# Mutating a nanobody against a DUF952 domain-containing protein

Target, a DUF952 domain-containing protein from Xanthomonadales: MITSSGPRPAHIFHFADATQWAEQRLCGEYAPPGWEREGFIHCATAEQIPGVAQRHLQGRTNLLRLTLAAADLGDCLRYDWSEASGDWYPHVYSPIPVSAVCAAEIFLPEQGSVA

Starting nanobody: QVQLAESGGGLVQAGGSLRLSCAASGRTFSNNVMGWFRQAPGKERDFVAGIILSSGSTYYADSVKGRFTITRDNYKNTLYLQMDSLKPEDTAVYYCKGVFDLPVTGRSEEVWGQGTLVTVSS

The site centred on a helical stretch of the target, Ala22 to Cys27, with further contacts at its Ser99 and Cys102. The nanobody covered target Leu26 with hydrophobic side chains and held target Arg25 in a salt bridge through Asp101.

All structures and outcomes here were computed, not measured. Each design was compared with the template, the best sequence up to that point. Residues belong to the nanobody unless assigned to the target, and numbering is sequential along each chain.

## 1. R107F+S108T

Predicted binding with R107F+S108T worsened sharply. In CDR3, Arg107 had hydrogen-bonded to the backbone of target Ser99 and rested on target Cys102, while Ser108 hydrogen-bonded to target Arg25. Phenylalanine's side chain cannot donate such a bond, but the variant could not be placed reliably, leaving each mutation's role unknown.

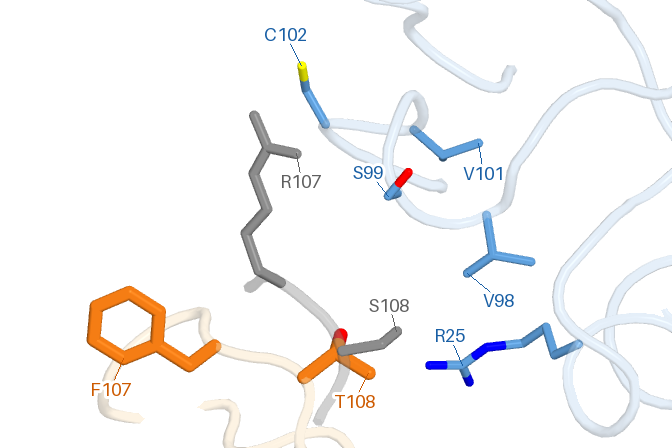
R107F+S108T laid onto the earlier pose near target Arg25, Ser99 and Cys102, with old side chains gray, new ones orange and target residues blue. The close-ups each come from a single predicted structure, whose polar contacts are dashed; the text goes by what most predictions agree on, which may be fewer bonds.

## 2. V33L

The V33L variant was predicted to bind far less tightly than the template. Val33 in CDR1 had sat against target Arg25 and Leu26, and leucine gave no dependable pose. The longer side chain may have crowded a snug contact.

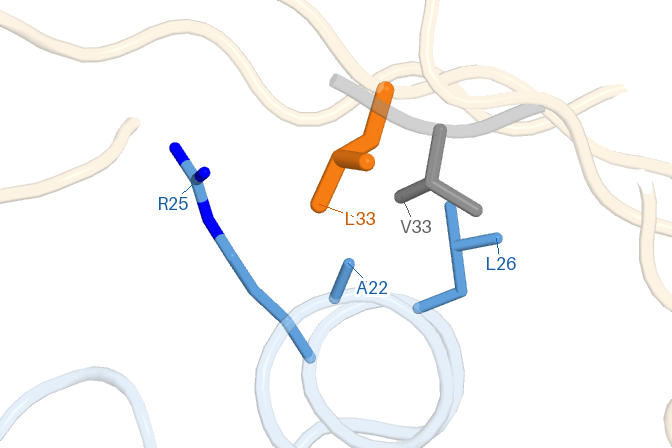
V33L beside target Ala22, Arg25 and Leu26.

## 3. V99I+S108T

Taken together, V99I+S108T appeared to disfavor binding in the model. Ile99 in CDR3 kept valine's contacts with target Arg25 and Leu26, but Thr108 only grazed the arginine to which serine had hydrogen-bonded. Arg107 also lost its bond to target Ser99. These polar losses plausibly explained the decline.

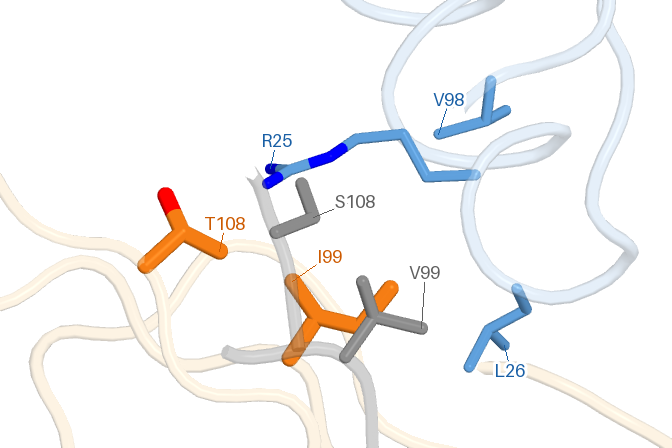
V99I+S108T with target Arg25, Leu26 and Val98.

## 4. N32R

With N32R, computed binding fell steeply. Asn32 in CDR1 had only brushed target Arg25, yet the variant had no trustworthy pose. A long, positive side chain near the target's own arginine may have caused repulsion or crowding.

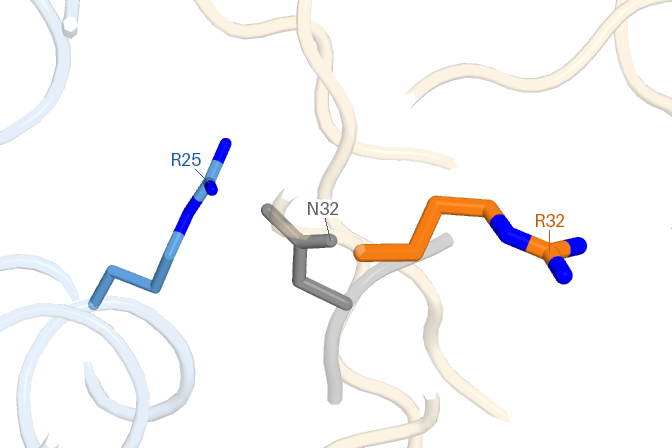
N32R next to target Arg25.

## 5. R107K+S108P

The R107K+S108P complex was predicted to be tighter than the template's. Lys107 stayed against target Cys102 without arginine's hydrogen bond to target Ser99. Pro108 traded serine's bond to target Arg25 for nonpolar contact with target Trp21, Val98 and Val101.

Elsewhere in CDR3, Thr105 gained a backbone-to-backbone hydrogen bond with target Ala104, and Glu110 settled against target Val98. Proline suits a hydrophobic patch and may also have stiffened the loop, though it was not tested alone. Both mutations entered the template.

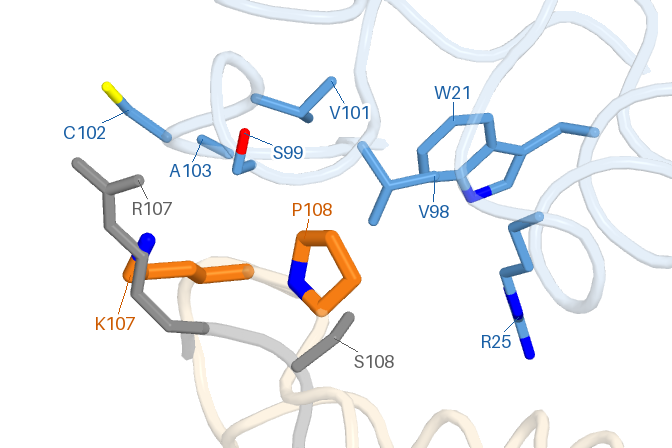
R107K+S108P among target Trp21, Arg25, Val98, Val101 and Cys102.

## 6. K107R

On its own, the reversion K107R appeared to disfavor modelled binding. Both side chains lay against target Cys102, and arginine did not recover its bond to target Ser99. Lysine was thus preferred alongside Pro108, for reasons the contacts did not reveal.

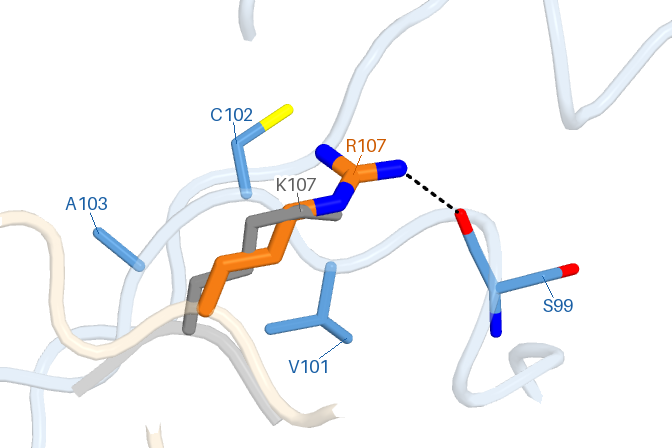
K107R near target Ser99, Val101 and Cys102.

## 7. T105D+E110K

Predicted binding with T105D+E110K deteriorated greatly. Thr105 had paired its backbone with target Ala104, and Glu110 had leaned on target Val98. The mutations added one charge and reversed another, and without a reliable pose their effects could not be separated.

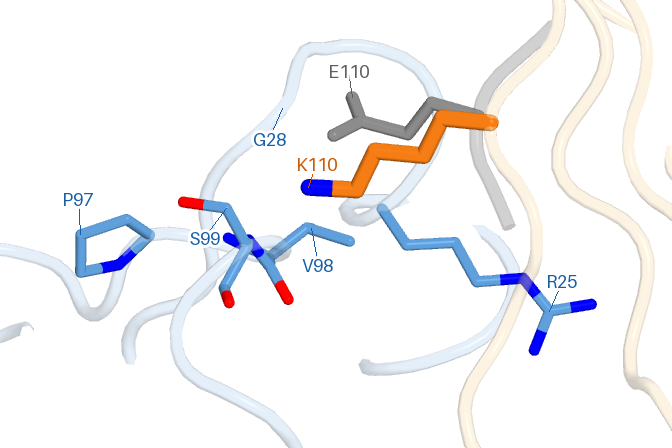
E110K laid onto the earlier pose near target Arg25, Val98 and Ser99.

## 8. E110V

The E110V variant was expected to bind much more weakly than the template. Glu110 had rested on target Val98, whereas valine made no lasting target contact. A hydrophobic partner might seem the better match, but valine probably lacked the reach, and the lost charge may also have mattered.

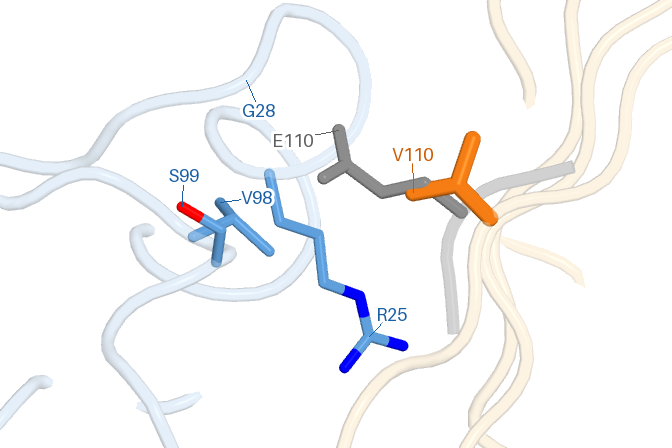
E110V with target Arg25, Gly28 and Val98.

## 9. V33I+D101T

As a pair, V33I+D101T appeared strongly unfavorable to computed binding. Isoleucine enlarged the side chain facing target Arg25 and Leu26, while threonine removed the CDR3 charge that formed the salt bridge with that arginine. Either could explain why no convincing pose emerged.

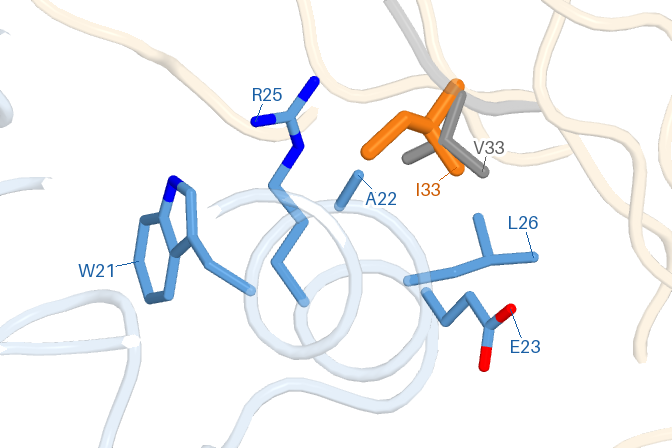
V33I laid onto the earlier pose near target Ala22, Arg25 and Leu26.

## 10. K97S+G106I

With K97S+G106I, predicted binding dropped heavily. In CDR3, Lys97 had lain against target Leu26 and hydrogen-bonded to its backbone, while Gly106 skimmed target Ala104. The variant's placement was uncertain. Serine was probably too short to replace lysine, and isoleucine may have restricted the loop.

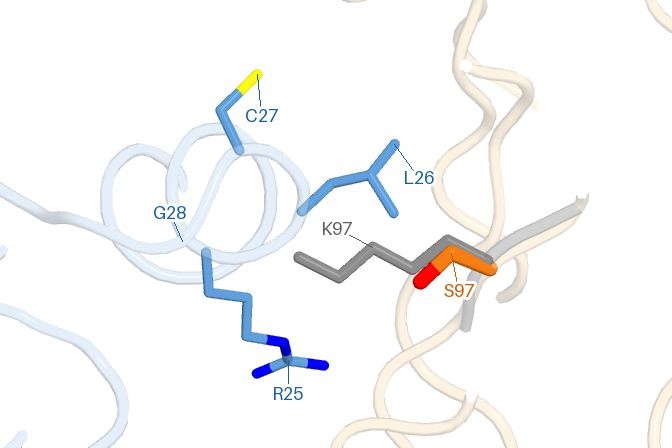
K97S laid onto the earlier pose near target Leu26, Cys27 and Gly28.

## 11. I52H

The I52H complex was predicted to hold together more tightly than the template's. In CDR2, histidine touched target Ala22 and Glu23, as isoleucine had. Its polar ring may have suited the acidic neighbor better, although no new hydrogen bond appeared. Tyr59 even lost its packing and hydrogen bond with target Glu23, so the contacts did not account for the gain. I52H joined the template.

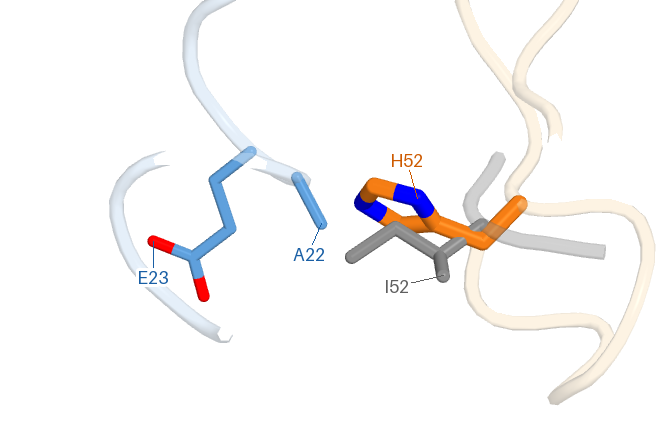
I52H against target Ala22 and Glu23.

## 12. N31D+E110T

Together, N31D+E110T appeared to disfavor modelled binding severely. The backbone of Asn31 in CDR1 had hydrogen-bonded to target Arg25, and Glu110 had met target Val98. No dependable pose remained. Threonine is short like the valine of design 8, but the aspartate could also have contributed.

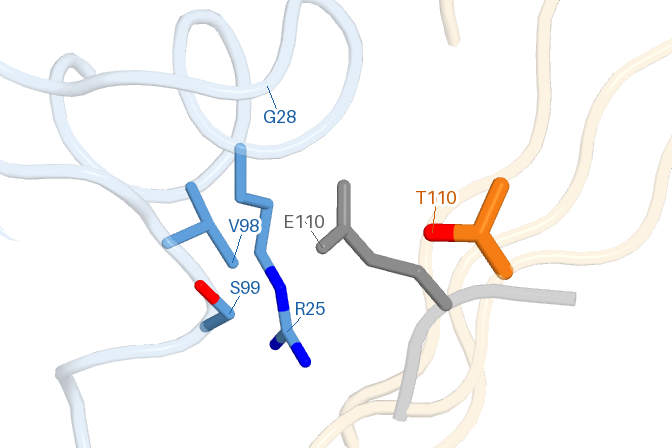
E110T near target Arg25, Val98 and Ser99.

## 13. G35R+G50Y

Computed binding with G35R+G50Y was far poorer. Gly35 in CDR1 and Gly50 in CDR2 had each just reached target Leu26, and the variant could not be positioned with confidence. The large side chains probably filled space that the leucine needed.

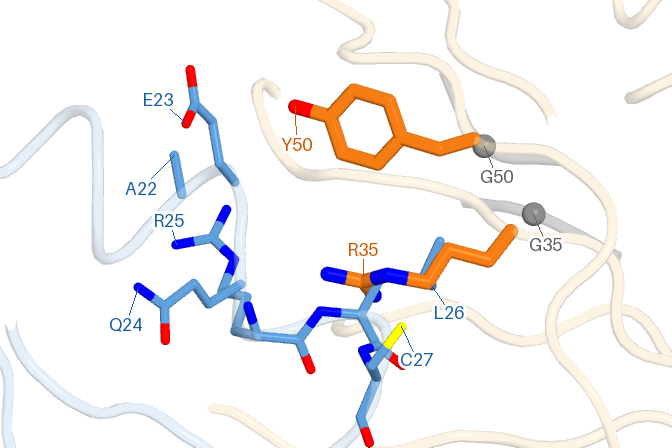
G35R+G50Y laid onto the earlier pose around target Arg25, Leu26 and Cys27.

## 14. K107R+E110H

The K107R+E110H variant was predicted to bind far more loosely than the template. Lys107 and Glu110 had contacted target Cys102 and Val98, respectively, and their replacements gave no settled pose. K107R alone had cost less in an earlier template, suggesting that histidine added to the damage.

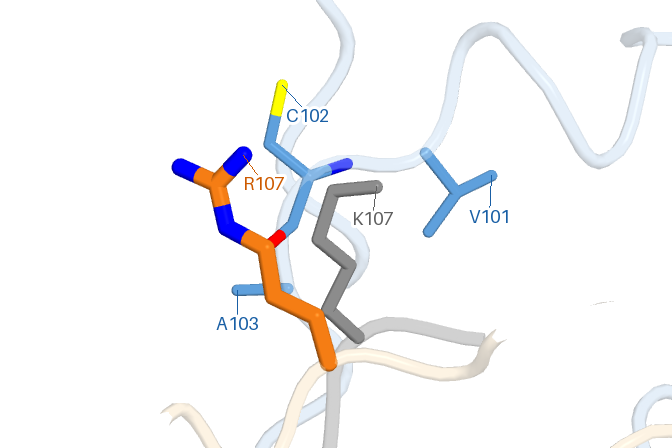
K107R laid onto the earlier pose beside target Val101, Cys102 and Ala103.

## 15. D101P+E110Q

In combination, D101P+E110Q appeared highly detrimental to predicted binding. Proline removed the charge paired with target Arg25 and constrained the backbone, while glutamine kept glutamate's length near target Val98 but not its charge. The pose was unreliable, and neither mutation could be singled out.

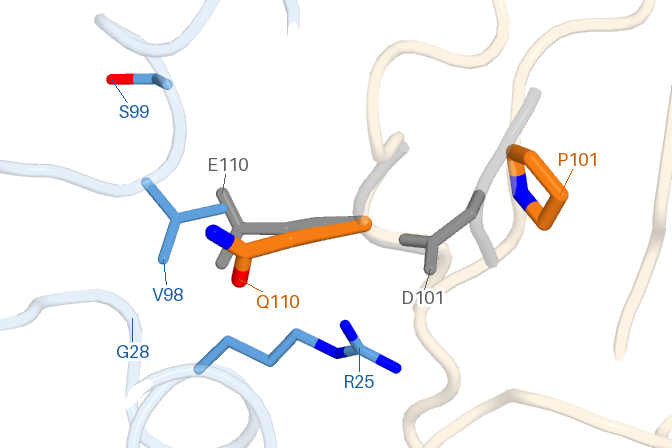
D101P+E110Q laid onto the earlier pose near target Arg25 and Val98.

## 16. G35A

Modelled binding with G35A declined sharply. Gly35 had made only glancing contact with target Leu26, yet one added methyl group left no credible pose. As with the arginine in design 13, there may have been no room for a side chain.

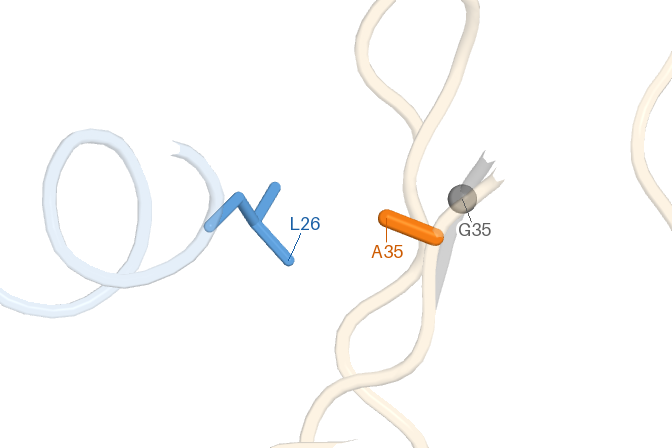
G35A beside target Leu26.

## 17. T105F

The T105F complex was computed to be much weaker than the template's, and its pose was uncertain. Thr105 had bonded to target Ala104 through its backbone, which phenylalanine could in principle also do. The bulky ring may have kept the two backbones apart.

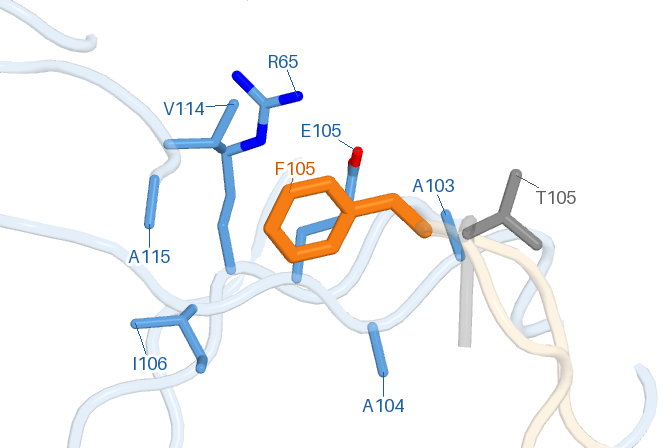
T105F laid onto the earlier pose near target Arg65, Ala104 and Ile106.

## 18. Y59S

By itself, Y59S appeared to disfavor binding strongly in the prediction. Tyr59 in CDR2 had only grazed target Glu23 and Leu26. Serine touched target Thr19 and hydrogen-bonded to target Glu23, but the nanobody shifted.

Framework Phe47 left target Leu26 for target Glu23, and His52 gained contact with target Trp21 and Leu64. CDR3 lost its backbone bond to target Ala104 and its contact with target Cys102. These losses apparently outweighed the gains, suggesting that tyrosine had helped orient the nanobody.

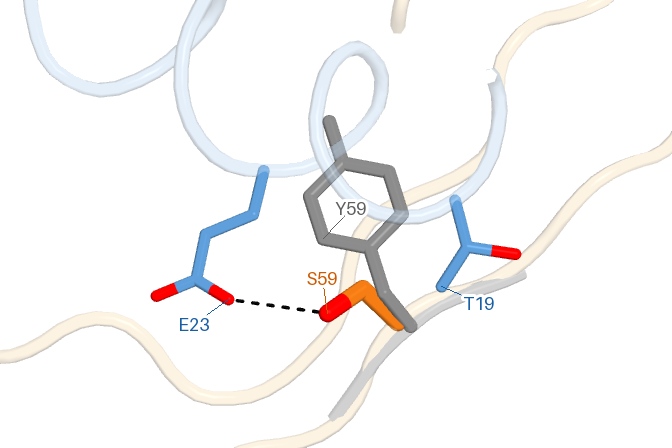
Y59S with target Thr19 and Glu23, the old binder laid onto the new pose.

## Final design

The best design carried I52H+R107K+S108P. It had a confidently modelled interface and was predicted to bind far better than the starting nanobody.

Final sequence: QVQLAESGGGLVQAGGSLRLSCAASGRTFSNNVMGWFRQAPGKERDFVAGIHLSSGSTYYADSVKGRFTITRDNYKNTLYLQMDSLKPEDTAVYYCKGVFDLPVTGKPEEVWGQGTLVTVSS

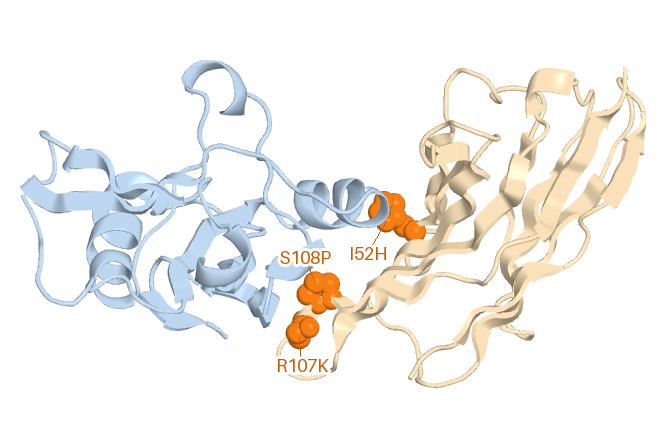
The whole final complex, with the target pale blue, the nanobody pale orange and the side chains changed by I52H+R107K+S108P as orange spheres.

## What the predictions favor

At the target's helix, the predictions favored a close hydrophobic fit around its Leu26, supplied by Val33, Val99 and framework Phe37 and Phe47, with glycines at 35 and 50 apparently leaving room. Lys97 bonded to that leucine's backbone, while Asp101 and the backbone of Asn31 held target Arg25. Several of these were never mutated alone, so their individual importance remained inferred. Histidine was preferred to isoleucine at 52, facing target Ala22 and Glu23, and tyrosine to serine at 59.

Along the target's second segment, the favored CDR3 placed Pro108 on the hydrophobic patch of target Trp21, Val98 and Val101, and Lys107 against target Cys102. Thr105 paired with the backbone of target Ala104, and the long, acidic Glu110 reached target Val98.

The predictions argued against added bulk at 33, 35 or 105, arginine at 32, and arginine at 107 alongside Pro108. Every design that replaced Asp101 or Glu110 also fared much worse. Light contact was no sign that a position was free to change, as Asn32, Gly35 and Tyr59 showed.